# Fitting a nanobody to a bacterial nucleotidyl transferase domain

A helix and a neighboring strand near the end of the chain form the surface this nanobody covers. The target is a bacterial polymerase nucleotidyl transferase domain-containing protein.

Target sequence: MNGDTKTRAVIKKLVQRLVAGYAPEKIILFGSYAYGRPDADSDIDLLIIKATRERFFDRLDTVRRVTTGTHPHIPFEPIVLTPKEVERRVKAGDQFLSEILQKGEVLYAA

Starting nanobody: QVQLVESGGGSVQPGESLRLSCQASGRISDFFIMAWYRQAPGKQRELVARILDDGTTEYGDSAWGRFTISRDNTRNTVYLQMTSLNVEDTAVYYCNGIGFSPDNPLRAHAYWGRGTQVTVSS

Here is the predicted structure of the unmutated complex.
Amino acid sequence: MNGDTKTRAVIKKLVQRLVAGYAPEKIILFGSYAYGRPDADSDIDLLIIKATRERFFDRLDTVRRVTTGTHPHIPFEPIVLTPKEVERRVKAGDQFLSEILQKGEVLYAA
Amino acid sequence: QVQLVESGGGSVQPGESLRLSCQASGRISDFFIMAWYRQAPGKQRELVARILDDGTTEYGDSAWGRFTISRDNTRNTVYLQMTSLNVEDTAVYYCNGIGFSPDNPLRAHAYWGRGTQVTVSS
Repeated sequence: MNGDTKTRAVIKKLVQRLVAGYAPEKIILFGSYAYGRPDADSDIDLLIIKATRERFFDRLDTVRRVTTGTHPHIPFEPIVLTPKEVERRVKAGDQFLSEILQKGEVLYAA
Repeated sequence: QVQLVESGGGSVQPGESLRLSCQASGRISDFFIMAWYRQAPGKQRELVARILDDGTTEYGDSAWGRFTISRDNTRNTVYLQMTSLNVEDTAVYYCNGIGFSPDNPLRAHAYWGRGTQVTVSS
């Protein structure tokens, strides 16, 4: 994981809130904090894998409510997919998702 | 080296009380969630109660109003006080803890005890 002590504390708090309030199957850190060079404008990018019947936009609303107040001044960009959606997109050749699964840092697996 | 060991299970009659204990071999303050789950034969494992490191508690539907979870960091122990027990509370009760790894301090892990049997019968 790349980034300073302050950013690491924010990521840790995000994991705590997501595990406690959303109970996902897996959380994967990707992007510059996982395998790049983060700067002041860099996002905290999380792939959240959650078996759920929620519609795509409702998942994002739930995640943002659960993580309210954890990341002042650091952009947080969650992606929430079900395990079936992950499988389907990988089989269809989604290179973005495949890179996350190959290079990302697993922060939680139920 | 983290182990969770449950105790206090046994056989009781309907209406009686039991207190379950879960002792961690590591420091219990390293967990940001401690919880009790149960699994009756032929049923899915279900949350009974959980407690966060800030003291916030949450109870499953079957436990509401009858069970109390608490933690004592000086004794490295989490308790489940069960009252007004009935036959439907018969199950194996599991202690669960979620905390961050010393090896990767941003990676959380779940730990489970082996379970303790609670049987409620006349």

Numbering runs sequentially along each chain, not by an antibody scheme. The target helix presents R8, K12, V15, Q16, V19 and A20, and the strand spans E105 to A109. The nanobody's CDR1 and CDR2 loops meet the helix, while CDR3 reaches both elements.

All structures and effects here come from comparing computed models of the interface, not from measurements. Every replacement is in the binder, and each variant is built on and compared with the working design, the best so far.

## F32H+N104R

Q: What do histidine in CDR1 and arginine in CDR3 do?

A: F32H+N104R ranks far worse. Binder F32 originally rests against target Q16 and V19, and binder N104 hydrogen-bonds to target E105. The variant cannot be placed reliably, so the fate of either contact is unclear.

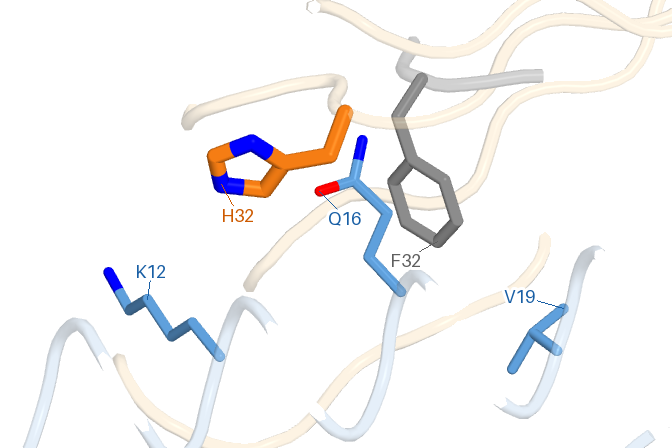
F32H beside target K12, Q16 and V19, with the old side chain gray, the new one orange and target residues blue. Each close-up shows one of several predicted models, with close polar atoms joined by dashes; a bond that most other predictions lack is treated as absent in the text.

## R50I+P105Y+A108I

Q: How do two isoleucines and a tyrosine fare?

A: R50I+P105Y+A108I greatly underperforms in silico. Isoleucine cannot reproduce a side-chain hydrogen bond from binder R50 to the target A20 backbone, and at binder 108 it may crowd the strand. With no dependable pose, these remain possibilities.

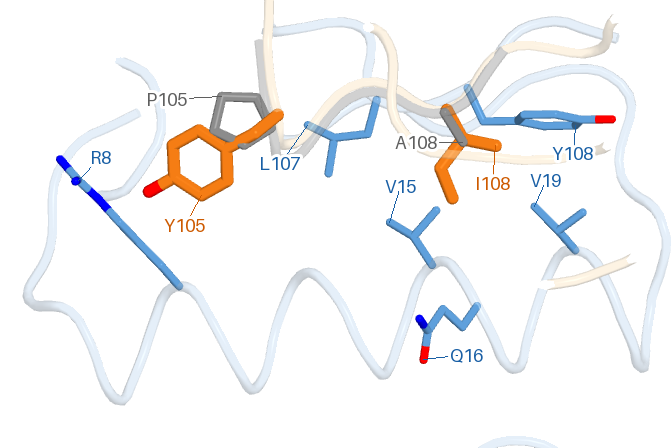
A108I and P105Y overlaid on the earlier pose, near target R8, V15, V19, L107 and Y108.

## F100Y+L106Q+A108S

Q: What happens when CDR3 becomes more polar?

A: With F100Y+L106Q+A108S, the modelled interaction gets much weaker. Binder F100 normally covers target K12, V15 and Q16, while binder L106 meets target M1, R8 and K12. Polar groups may suit this packing poorly, though the new arrangement is uncertain.

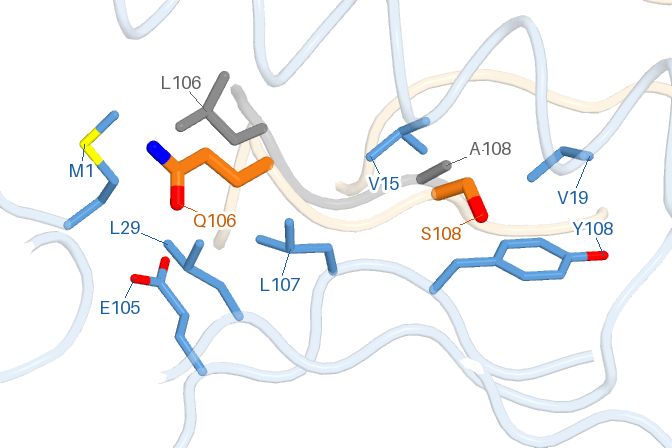
A108S and L106Q on the earlier pose, with target M1, V15, V19, L107 and Y108.

## H109L

Q: How does leucine compare with histidine in CDR3?

A: H109L ranks better and enters the working design. Neither residue touches the target consistently, and binder R107 loses its contact with target V106, so the contacts do not explain the gain.

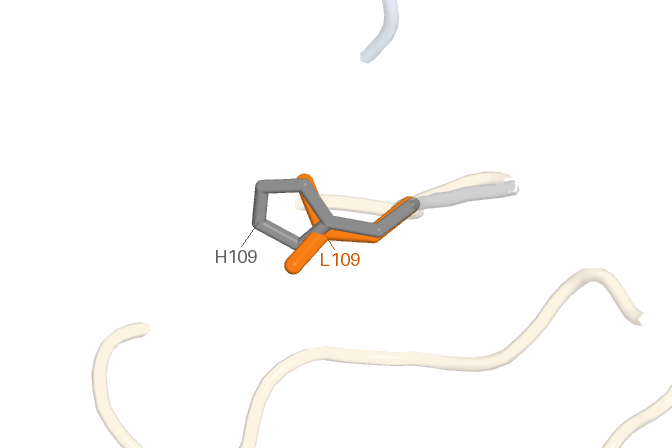
H109L, with no target residue near enough to draw.

## F100P+N104H

Q: What do proline and histidine bring to CDR3?

A: The predicted effect of F100P+N104H is strongly negative. No trustworthy pose emerges. Proline removes the aromatic ring lying on the target helix and may distort the loop, while histidine could disturb the hydrogen bond to target E105.

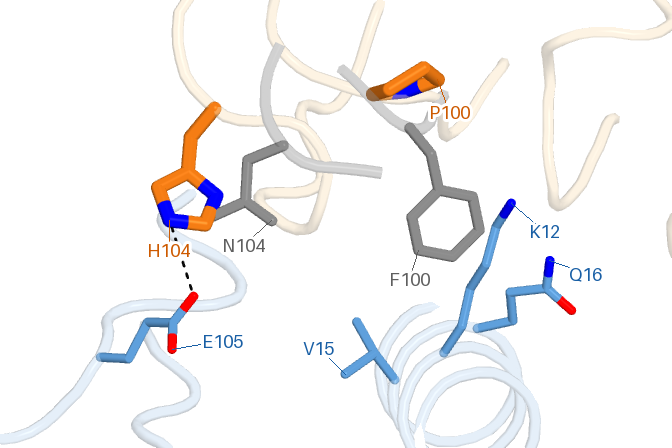
F100P and N104H near target K12, V15, Q16 and E105.

## I98F+A108S

Q: What follows from adding a ring and a hydroxyl?

A: I98F+A108S is predicted to destabilize the complex severely. In the working design, binder I98 touches target V19 and binder A108 sits against target Y108. Extra bulk or polarity may fit badly here, but the variant's position is too uncertain to tell.

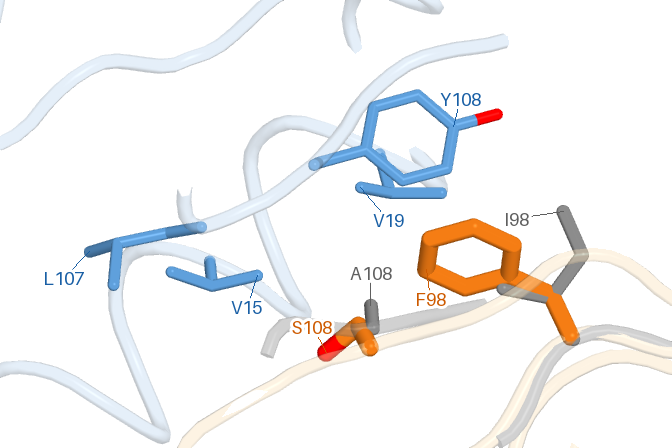
A108S and I98F superimposed on the earlier pose, beside target V15, V19, L107 and Y108.

## I98N+F100H+A108F

Q: What if two hydrophobic positions turn polar while an alanine grows?

A: I98N+F100H+A108F ranks far worse. The model finds no convincing placement. Binder I98 and F100 normally cover target V19 and V15, respectively, so reduced hydrophobic packing is one plausible cause.

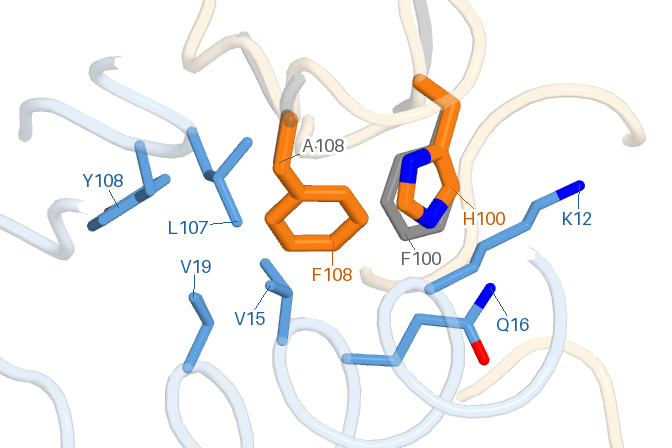
A108F and F100H among target K12, V15, Q16, V19, L107 and Y108.

## R50N+F100L+A108E

Q: How do two smaller side chains and a new acid perform?

A: R50N+F100L+A108E underperforms heavily in silico. Asparagine may fall short of target A20, leucine offers the helix less surface, and glutamate brings charge beside target Y108. The pose is unreliable, and no single cause is isolated.

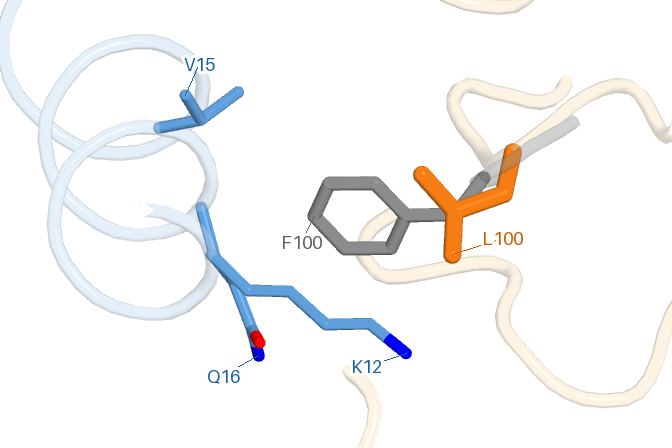
F100L laid over the earlier pose, with target K12, V15 and Q16.

## D53E+P105E+R107L

Q: What does shifting the loops toward negative charge do?

A: D53E+P105E+R107L has a positive predicted effect, and all three carry forward. Binder P105 only grazes target K12, whereas the new glutamate forms a salt bridge with target R8. Binder L107 keeps the arginine's contact with target L107, and binder L106 gains target I11. Binder E53 loses the aspartate's hydrogen bond to target Q16.

An acid plausibly suits this basic stretch of helix, but the gain belongs to the combination.

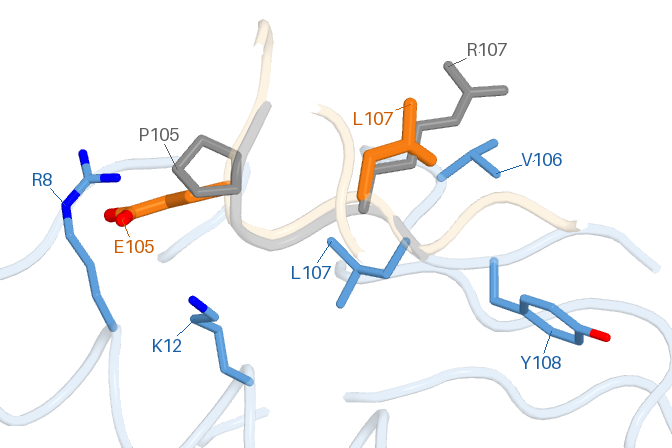
R107L and P105E with target R8, K12, V106, L107 and Y108.

## F32S

Q: What happens with serine in place of a CDR1 ring?

A: F32S makes the modelled interaction much weaker. Serine still touches target Q16 but no longer reaches V19, suggesting that covering this hydrophobic spot matters.

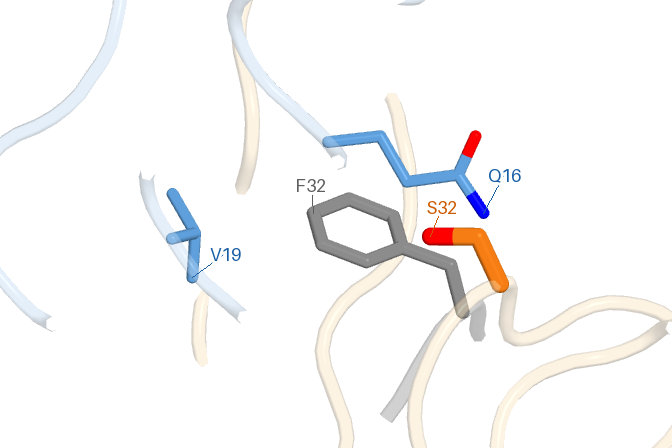
F32S beside target Q16 and V19.

## F32Y

Q: And with tyrosine at the same position?

A: F32Y ranks far worse. Tyrosine retains both target Q16 and V19, so the contacts alone do not explain the drop. Its hydroxyl may be costly to accommodate.

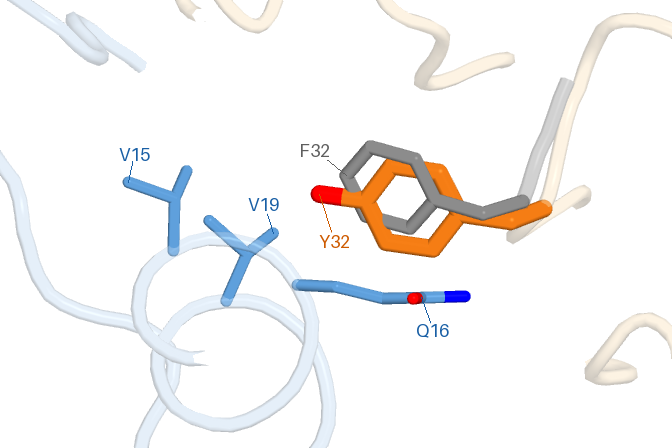
F32Y next to target V15, Q16 and V19.

## F32H+R50T

Q: How do histidine and threonine sit against the helix?

A: The predicted effect of F32H+R50T is strongly negative. Binder H32 hydrogen-bonds to target Q16 but gives up V19. Binder T50 preserves the arginine's contacts with target A20, and binder I33 gains target Q16. Losing phenylalanine is a reasonable suspect, given the single replacements there.

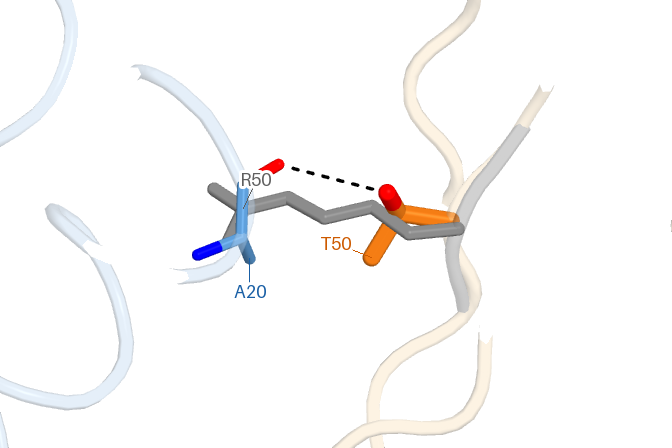
R50T at target A20, with the old binder overlaid on the new pose.

## F32H+F100R+L107V

Q: What comes of exchanging two phenylalanines and shortening a leucine?

A: F32H+F100R+L107V is predicted to destabilize the complex greatly. Both hydrophobic rings facing the target helix disappear, and arginine could be repelled by target K12. Without a credible pose, the new contacts are unknown.

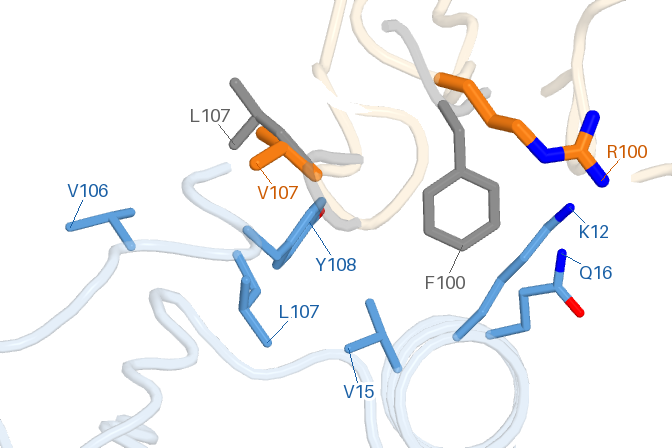
F100R and L107V near target K12, V15, Q16, V106, L107 and Y108.

## F100Y

Q: What does one extra hydroxyl do at binder position 100?

A: F100Y underperforms in silico. Tyrosine hydrogen-bonds to the target K12 backbone but loses packing with V15 and Q16. The binder also loses its salt bridge to target R8 and packing with R8 and I11. New contacts at target A109 and A110 apparently fail to compensate.

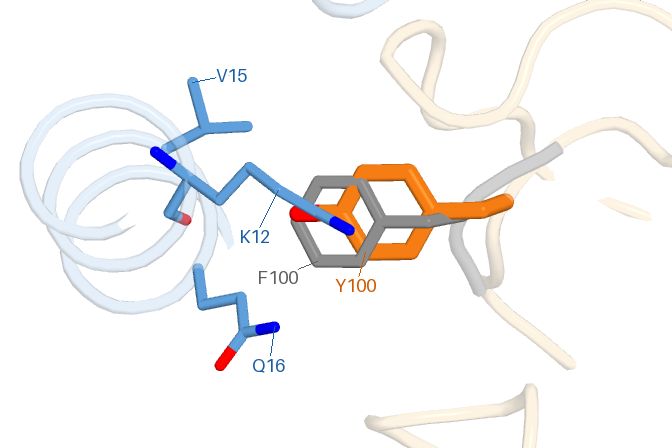
F100Y against target K12, V15 and Q16.

## A108F

Q: How does a large ring fare between helix and strand?

A: A108F ranks worse. The residue keeps its backbone hydrogen bond with target L107 and contact with Y108, and adds target V15, Q16 and V19. However, binder F32, F100 and L106 lose target V19, V15 and I11, respectively. The ring seems to compete with its neighbors for surface.

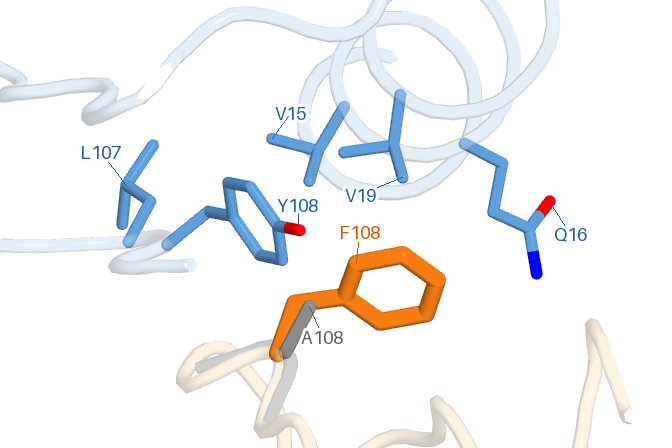
A108F amid target V15, Q16, V19, L107 and Y108.

## R50F

Q: What changes when the CDR2 arginine turns aromatic?

A: The modelled interaction gets weaker with R50F. Arginine lies against target A20 and hydrogen-bonds to its backbone. Phenylalanine only brushes that residue and has no side-chain donor, which probably accounts for the loss.

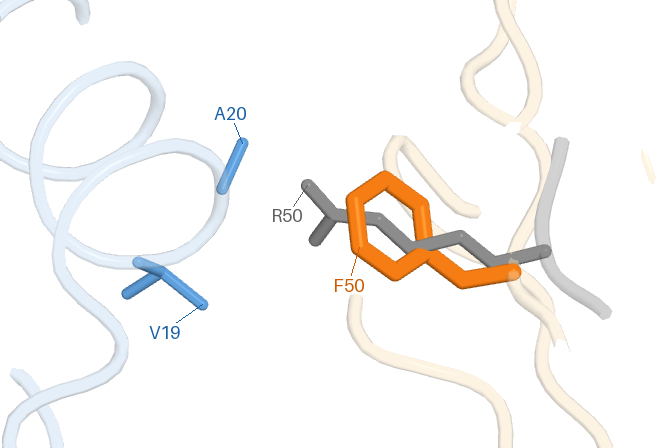
R50F near target V19 and A20.

## L106W+A110P

Q: What do tryptophan and proline do in CDR3?

A: L106W+A110P outperforms the working design in silico, and both replacements are kept. Binder W106 retains target M1, R8 and K12, though not I11. Binder P110 touches target A110, where the alanine had no steady contact, and binder A108 adds a backbone hydrogen bond with target A109. Binder E105 trades its salt bridge with target R8 for a backbone hydrogen bond to K12.

Tryptophan may offer broader coverage and proline may steady the loop, but their contributions are not separated.

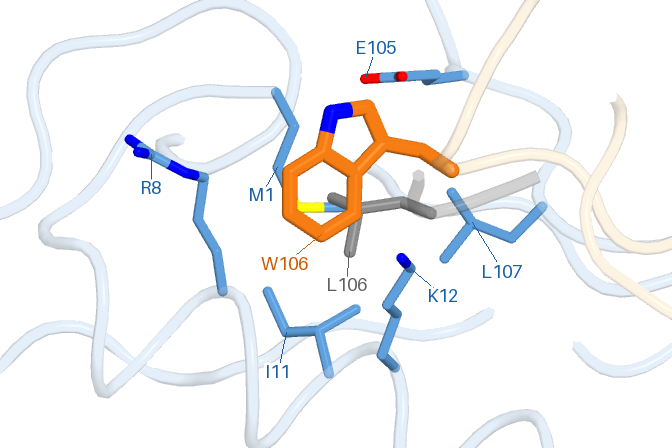
L106W with target M1, R8, I11, K12, E105 and L107.

## F32W+F100Y+P110L

Q: How do three larger side chains compare?

A: F32W+F100Y+P110L ranks far worse. Binder W32 keeps target Q16 and V19, and binder L110 adds a backbone hydrogen bond with target A109. Binder Y100 bonds to target Q16 but loses V15, while binder I33 and L52 lose target V19 and A20. The lost helix packing seems to outweigh the new bonds.

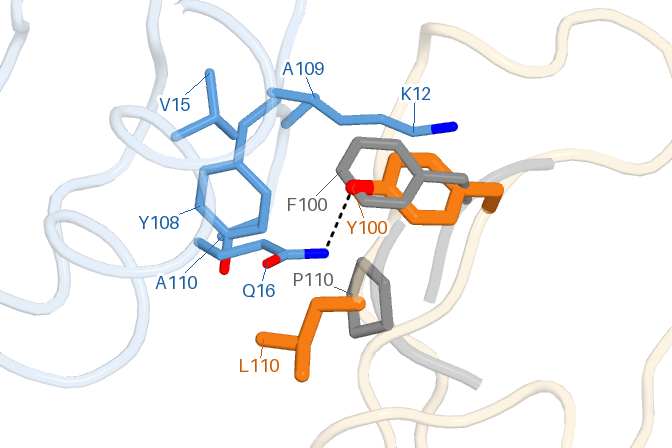
F100Y and P110L beside target K12, V15, Q16, Y108, A109 and A110.

## I33T+R50T+E53Y

Q: What is the effect of three hydroxyl-bearing residues across CDR1 and CDR2?

A: I33T+R50T+E53Y is predicted to destabilize the complex substantially. Binder T33 only skims target V19 and A20, which isoleucine covers, and neither T50 nor Y53 holds a steady contact. The hydrogen bond to target A20 disappears, although it survives in F32H+R50T, so threonine's behavior appears to depend on context.

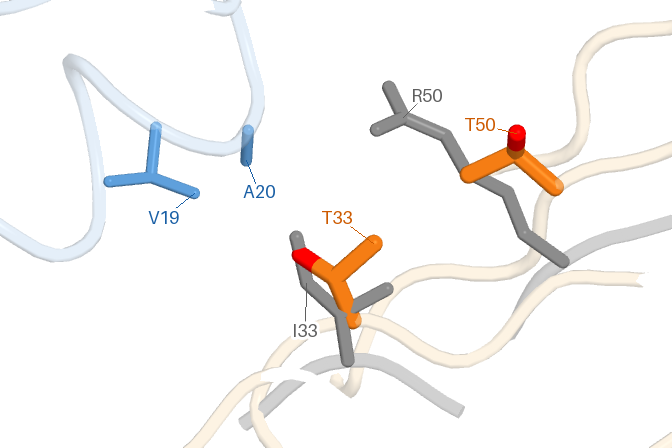
I33T and R50T by target V19 and A20.

## The final design

The best design overall carries D53E+P105E+L106W+R107L+H109L+A110P. It ranks far better than the start and has a confidently predicted interface, including a salt bridge from binder E105 to target K12.

Final sequence: QVQLVESGGGSVQPGESLRLSCQASGRISDFFIMAWYRQAPGKQRELVARILEDGTTEYGDSAWGRFTISRDNTRNTVYLQMTSLNVEDTAVYYCNGIGFSPDNEWLALPYWGRGTQVTVSS

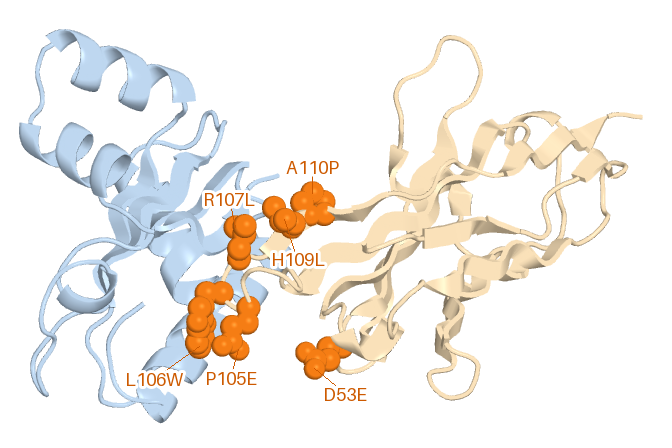
The final complex, with the target pale blue, the binder pale orange and side chains that differ from the start as orange spheres.

## What this target wants

The predictions favor hydrophobic cover along the target helix at V15, V19 and A20, supplied by binder F32, I33, L52, I98 and F100. Phenylalanine is preferred at 32 and 100, even over tyrosine. At binder 50, arginine supplies a hydrogen bond to the target A20 backbone that phenylalanine cannot.

Along the strand, the models favor a small alanine at binder 108, pairing its backbone with target L107 and A109, with leucines at binder 107 and 109 and proline at 110. Near target R8 and K12, they favor an acid at binder 105 and a large hydrophobic residue at 106. Apart from H109L, the retained replacements are supported only in combinations.

The predictions argue against polar substitutes for the helix-facing phenylalanines, bulk at binder 108, and new hydrogen bonds gained at the expense of existing packing.